The target is a 4'-phosphopantetheinyl transferase superfamily protein from Mycobacterium.

Target sequence: MVGRSGAVRSVGIDAEPHDVLPNGVLDAISLPAERAELSRSMPAGLHWDRILFCAKEATYKAWFPLTERWLGFEDAHITFDADASGMTGRFRSRILIDPSALSGPPLTTLSGRWSVERGLVLTAIVL

Starting nanobody, numbered sequentially along the chain: QVQLQESGGGLVQPGGSLRLSCAASGTFDNFLKMGWYRQAPGKERELVASINIKPRAMYAESVEGRFTISRDNVKNTLYLQMNSLKPEDTAMYYCRDGSSGSWGQGTQVTVSS

Co-folded model of the target and the binder:
């Protein structure tokens, strides 16, 4: 929905099991810079490969209604922050292709939140 | 390398139905996300529907409720069921593998009034 004043412009939500991705999938859905960032300084005890996938899915879900264009996994660079709990936080999806929307401002960066709870990963973007 | 072959296009009257198929070959990782596009004469190629491996489908507003994208991961085949066809759906239809960026050769759909 591309709304009137005061309306939500778009929503992207994804839920995943909190478990490792199948062999080979991380490489197919991530940029080298993302893999380096995840290995460097993220909270221990979480499956960041799955969290990254979940965030990429939420990004496409928020992107598509506003653009009706393909967004490949390589077309967004996701960065993460963790809250003090280490089980929730924020993420930003930097769009690496033409960010133009069908209407309204371009989608240069999309902001969202992530959480891990009761064996699930949740990601959400509200624009 | 990914190879894509579309089929199932044809001539149909308004209100009719067609089912397009896209046979895909190559490594399984190349099929994490796939889509159907269409191109009418004189217009840009536009994304009609996409589907990921979960599966989760997304549709352009112009076809939502009328078209259904689906996939068979055993046969590596992507489908587009098109119902309630309109003359404005007339176009060459292409499938695309998102990982490789490969396109098929296309299949013509013509909805005559």
């Amino acid at each position: 929905m591309v709304g009137r004043s005061g309306a939500v412009r778009s929503v992207g939500i994804d839920a995943e099991p909190h478990d490792v991705l199948p062999n080979g999938v991380l490489d197919a859905i991530s940029l080298p810079a993302e893999r380096a960032e995840l290995s460097r300084s993220m909270p221990a005890g979480l499956h960041w490969d799955r969290i990254l996938f979940c965030a990429k899915e939420a990004t496409y879900k928020a992107w598509f209604p506003l653009t009706e264009r393909w967004l490949g996994f390589e077309d967004a660079h996701i960065t993460f922050d963790a809250d003090a709990s280490g089980m929730t936080g924020r993420f930003r999806s930097r769009i690496l292709i033409d960010p133009s929307a069908l209407s309204g401002p371009p989608l240069t960066t999309l902001s969202g939140r992530w959480s891990v709870e009761r064996g699930l990963v949740l990601t959400a973007i509200v624009l | 390398q990914v190879q894509l072959q579309e089929s199932g296009g044809g001539l149909v009257q308004p209100g009719g139905s067609l089912r397009l198929s896209c046979a895909a070959s190559g490594t399984f990782d190349n099929f994490l996300k796939m889509g159907w596009y269409r191109q009418a004469p004189g217009k840009e190629r536009e994304l009609v529907a996409s589907i990921n491996i979960k599966p989760r489908a997304m549709y352009a507003e112009s076809v939502e409720g009328r078209f259904t994208i689906s996939r068979d991961n055993v046969k590596n085949t992507l489908y587009l069921q098109m119902n309630s066809l309109k003359p404005e759906d007339t176009a060459m239809y292409y499938c695309r593998d998102g990982s490789s960026g490969s396109w098929g050769q296309g299949t013509q759909v013509t909805v005559s009034s």

All structures and effects described here are computed predictions, not measurements.

Q: The first round makes the substitution K33->W in the binder's CDR1. What happens?

A: Predicted affinity is lower. Both side chains pack on the target's Y60, W70 and F73. Tryptophan gains a hydrogen bond to target E57, but gives up the positive charge and a hydrogen bond to the backbone of target L71, which may matter more.

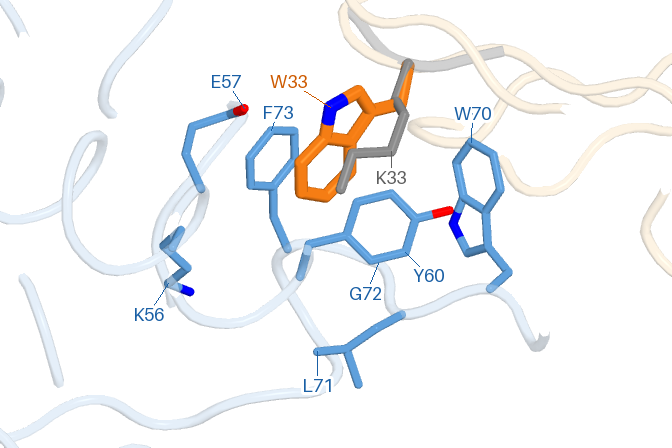
K33->W near target E57, Y60, W70 and F73, with the old side chain gray, the new one orange and target residues blue. Only one of the repeated predictions is pictured each time, with dashes for its possible hydrogen bonds; the text follows the consensus of the predictions, so the two can differ.

Q: What about K33->R?

A: This substitution is predicted to be beneficial, and it is kept. Arginine preserves lysine's aromatic packing and backbone hydrogen bond, while its longer reach adds a salt bridge to target E57, the likely source of the gain.

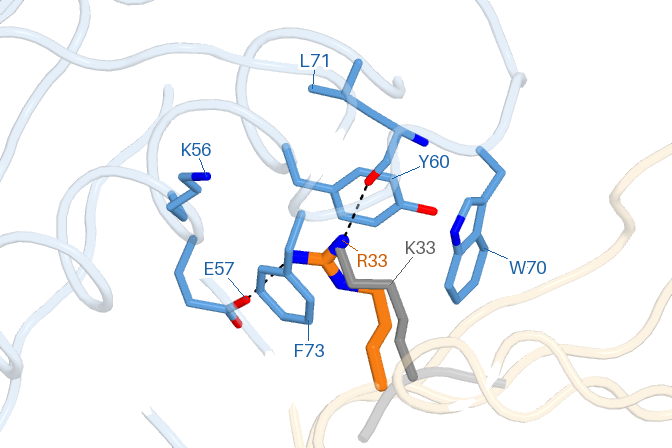
K33->R with target E57, Y60, W70, L71 and F73.

Q: How do N52->K, R56->E and M58->I in CDR2 fare alongside R96->T in CDR3?

A: Predicted affinity is much lower than for the best design so far. Binder K52 forms salt bridges with target D14, E16 and E57, but sits near the positive K61. Binder E56 pairs with that lysine but approaches the negative D14. Isoleucine loses methionine's packing on target K61 and P65, and threonine makes no steady contact. No single substitution can be blamed, but extra salt bridges evidently guarantee nothing.

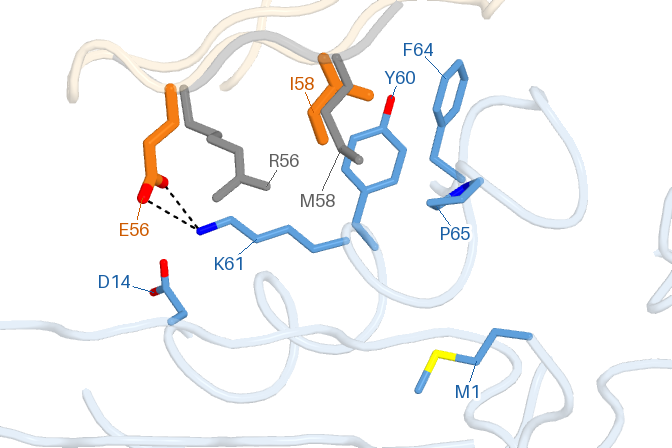
M58->I and R56->E with target D14, Y60, K61, F64 and P65.

Q: What comes of combining D29->A in CDR1 with K54->G, A57->P and M58->L in CDR2?

A: The set is predicted to be strongly deleterious. Glycine removes lysine's salt bridges to target D14 and E16, while leucine packs on target Y60 and F64 but not K61 or P65. Binder positions 29 and 57 have no steady contact before or after. The lost charge pairs are a plausible cause, though this round cannot separate the effects.

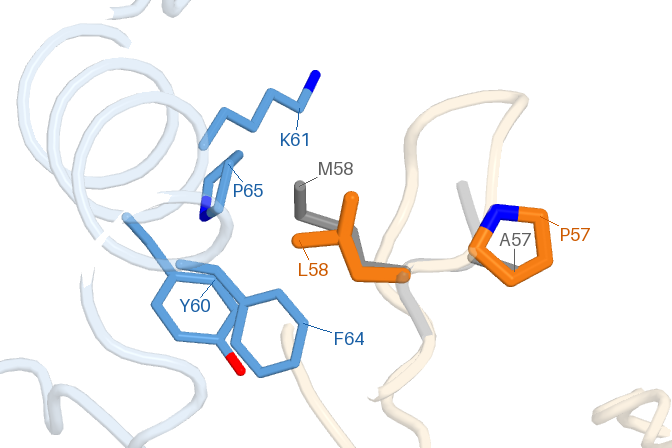
M58->L and A57->P with target Y60, K61, F64 and P65.

Q: What does G35->S do in CDR1?

A: It leaves predicted affinity much lower. Glycine only grazes target W70, whereas serine packs against it. The contacts do not explain the drop, although even a small side chain may crowd this spot.

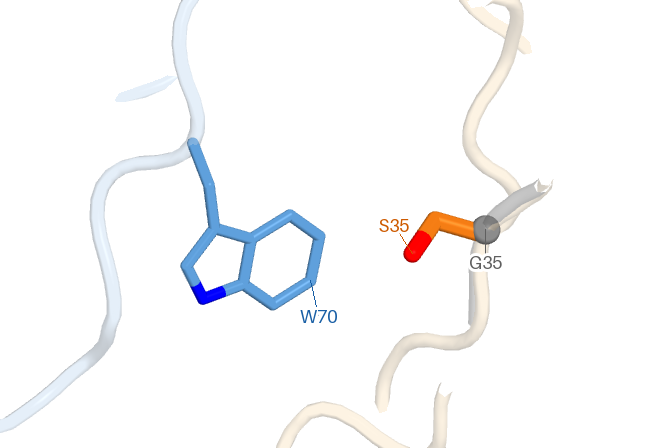
G35->S beside target W70.

Q: And K54->G on its own?

A: Predicted affinity is lower. The binder loses its salt bridges to target D14 and E16 and a hydrogen bond to the backbone of A15. These appear to outweigh any relief from removing a positive charge near target K61.

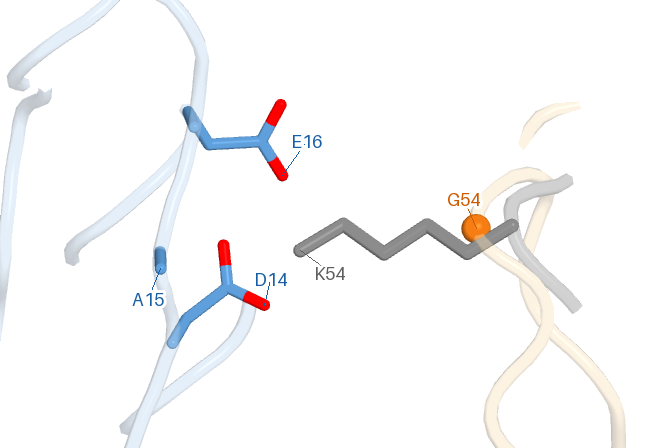
K54->G with target D14, A15 and E16.

Q: How does R96->M change things?

A: Predicted affinity is higher, and the substitution is carried forward. Arginine scarcely reaches target W70, but methionine packs on it. A flexible, nonpolar side chain probably suits the indole ring better here.

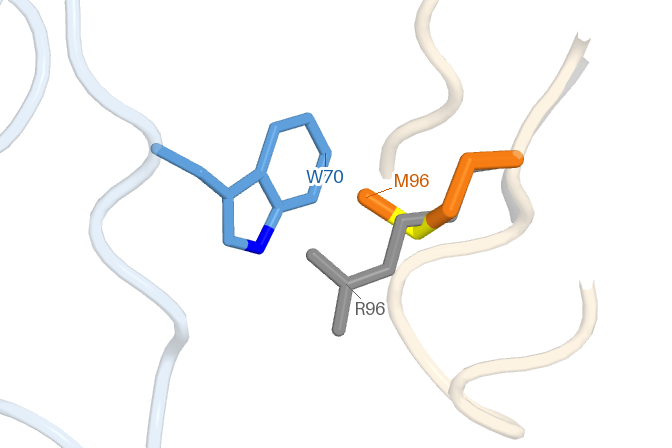
R96->M beside target W70.

Q: What follows from N30->L and G35->N in CDR1, with S50->N and Y59->A in CDR2?

A: Together they are predicted to be highly deleterious. No reliable binding arrangement emerges, so the new contacts are unknown. Of the original residues, only binder S50 is closely engaged, with target Y60 and W70. Replacing G35 is also suspect, given the serine result.

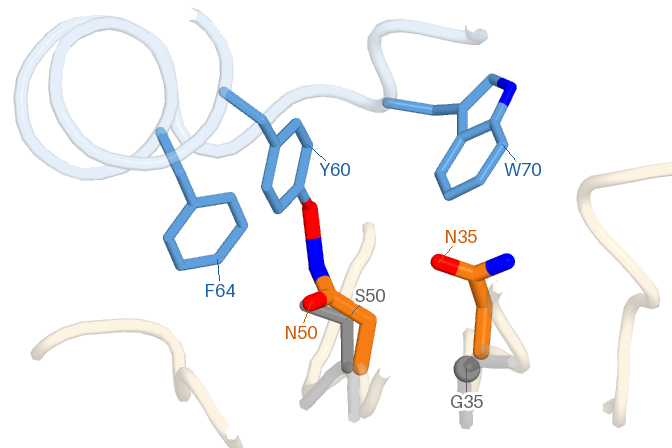
S50->N and G35->N with target Y60, F64 and W70.

Q: What is the effect of L32->A in CDR1?

A: Predicted affinity is far lower. Leucine packs on target V25 and F73, while alanine holds neither. Binder F31 picks up contacts with target L21, P22 and V25, but these apparently cannot replace leucine's hydrophobic bulk.

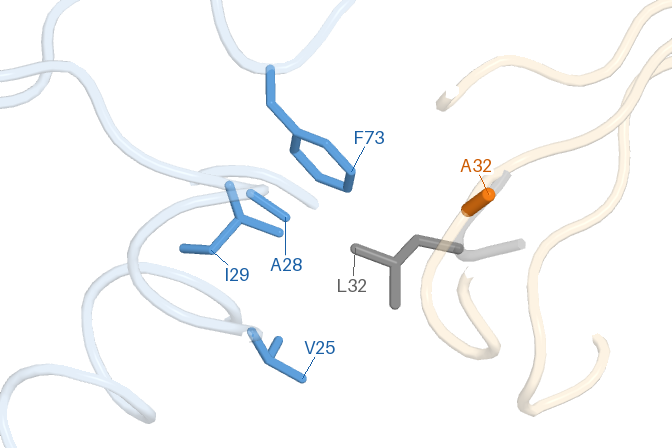
L32->A with target V25, A28, I29 and F73.

Q: How does K54->F fare?

A: It is predicted to be strongly deleterious. Phenylalanine packs on target P22 and F53, abandoning lysine's bonds with D14, A15 and E16. As with glycine, losing the charge that complements this acidic patch is the likely cost.

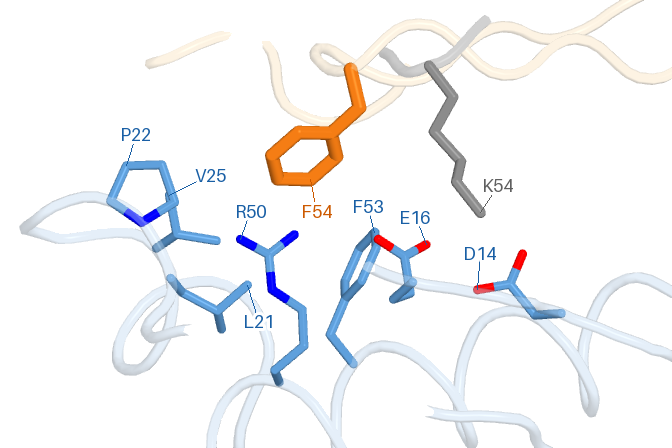
K54->F with target D14, E16, P22 and F53.

Q: What happens with S50->N alone?

A: Predicted affinity is lower. Asparagine keeps the hydrogen bond and packing with target Y60 but loses the packing on W70. The smaller serine seems to fit better against both rings.

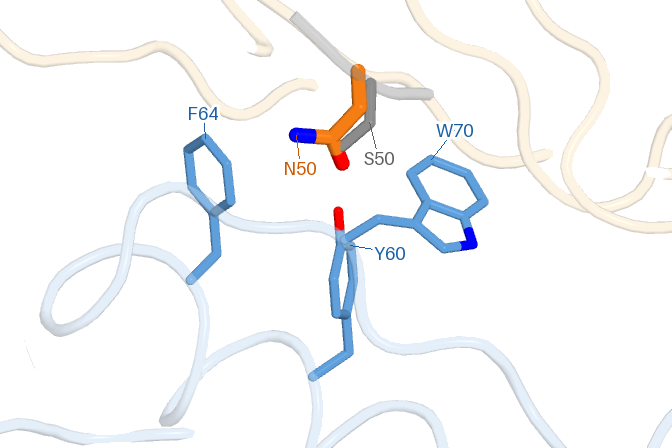
S50->N with target Y60, F64 and W70.

Q: And N52->F in CDR2?

A: The predicted effect is sharply deleterious. Asparagine hydrogen-bonds to target E57, whereas phenylalanine packs on target Y60 and K61. The ring cannot offer the carboxylate a hydrogen bond, and its bulk may also be a burden.

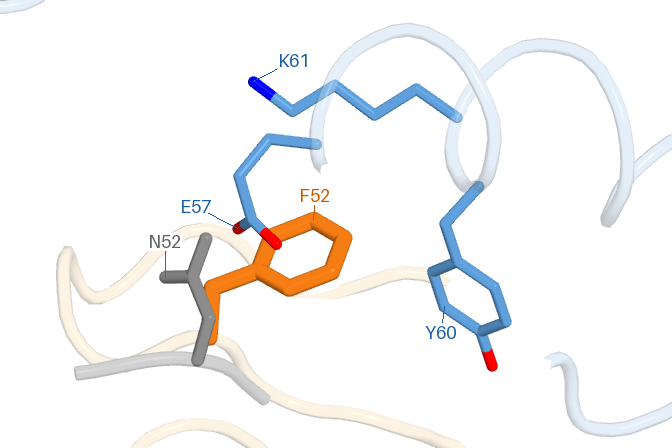
N52->F with target E57, Y60 and K61.

Q: What do D29->A, M58->L and Y59->L do together with G101->N in CDR3?

A: Predicted affinity is higher, and all four join the best design so far. Binder L58 retains the packing on target Y60 and F64 but drops K61 and P65. Position 59 still only brushes target F64, N101 lightly meets target E74, and position 29 has no steady contact. These contacts do not explain the gain, and no one substitution can take the credit. D29->A and M58->L also appeared in an unfavorable set, so a group's result need not apply to each member.

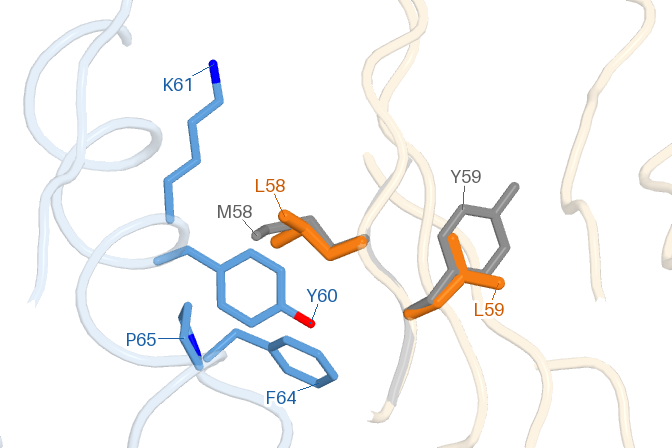
M58->L and Y59->L with target Y60, K61, F64 and P65.

Q: What results from N30->D, L32->F, G35->N and S50->F?

A: Predicted affinity is much lower, and the binder cannot be placed with confidence. The set alters L32, which packs on target V25 and F73, and enlarges G35 and S50 beside target W70. Crowding is plausible, but no new contacts are available to confirm it.

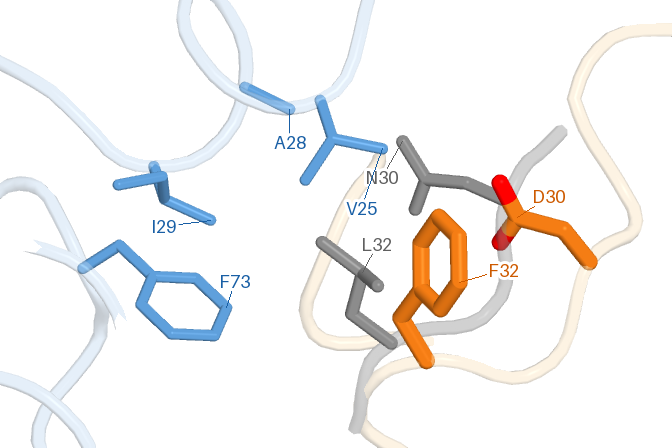
L32->F and N30->D, laid onto the earlier design's pose, with target V25, A28, I29 and F73.

Q: What about G35->M?

A: This substitution is predicted to be strongly deleterious. Methionine packs on target W70, but binder S50 and M96 both lose their packing on that ring. Since serine also does poorly here, the position probably has little room for any side chain.

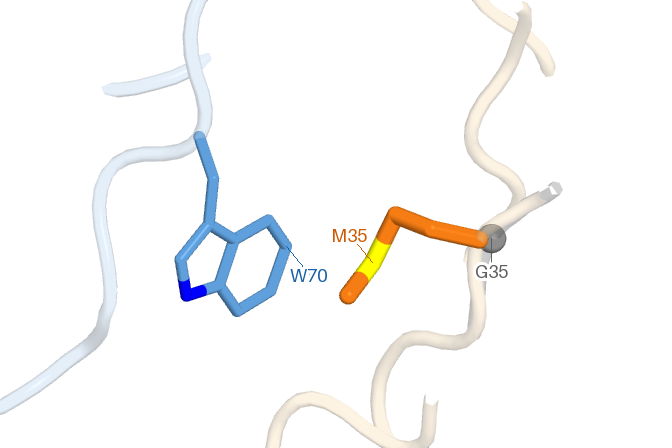
G35->M beside target W70.

Q: How does the binder respond to R33->Y, M34->W, S50->Y and N52->H?

A: Predicted affinity is far lower, with no dependable pose. The set replaces both binder residues that bond to target E57, R33 and N52, and adds large rings at positions 34 and 50, near target W70. Lost polar bonds and excess bulk could both contribute.

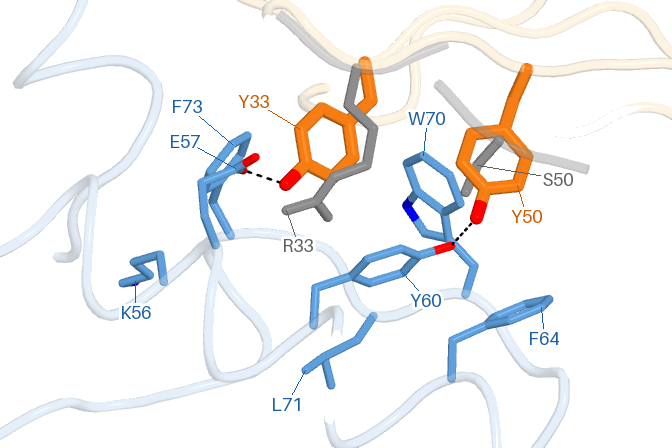
R33->Y and S50->Y with target E57, Y60, W70 and F73.

The best design overall carries D29->A, K33->R, M58->L, Y59->L, R96->M and G101->N. Its predicted affinity is much higher than that of the starting nanobody, and its interface is modelled with confidence.

Final sequence: QVQLQESGGGLVQPGGSLRLSCAASGTFANFLRMGWYRQAPGKERELVASINIKPRALLAESVEGRFTISRDNVKNTLYLQMNSLKPEDTAMYYCMDGSSNSWGQGTQVTVSS

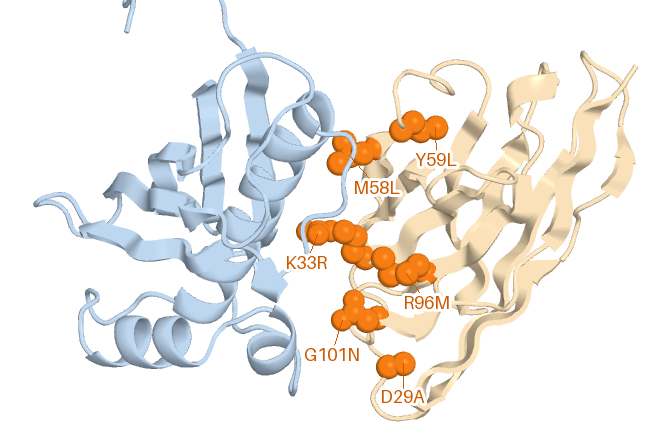
The final complex, with the target pale blue, the binder pale orange and side chains that differ from the start as orange spheres.

The predictions favor a binder that covers the target's aromatic residues with moderately sized nonpolar side chains: L32 against V25 and F73, framework L47 against F64 and W70, L58 against Y60 and F64, and M96 against W70. They also favor polar partners for the target's acidic residues. Binder R33 pairs with E57 while packing on the aromatic rings, N52 hydrogen-bonds to E57, and K54 bridges D14 and E16.

Near target W70, the preference is for small binder residues: glycine at 35 and serine at 50, which also hydrogen-bonds to target Y60. The changes to avoid, according to these predictions, are adding a side chain at 35, trimming L32 to alanine, removing the charge at 54, and putting aromatic rings at 33, 52 or 54.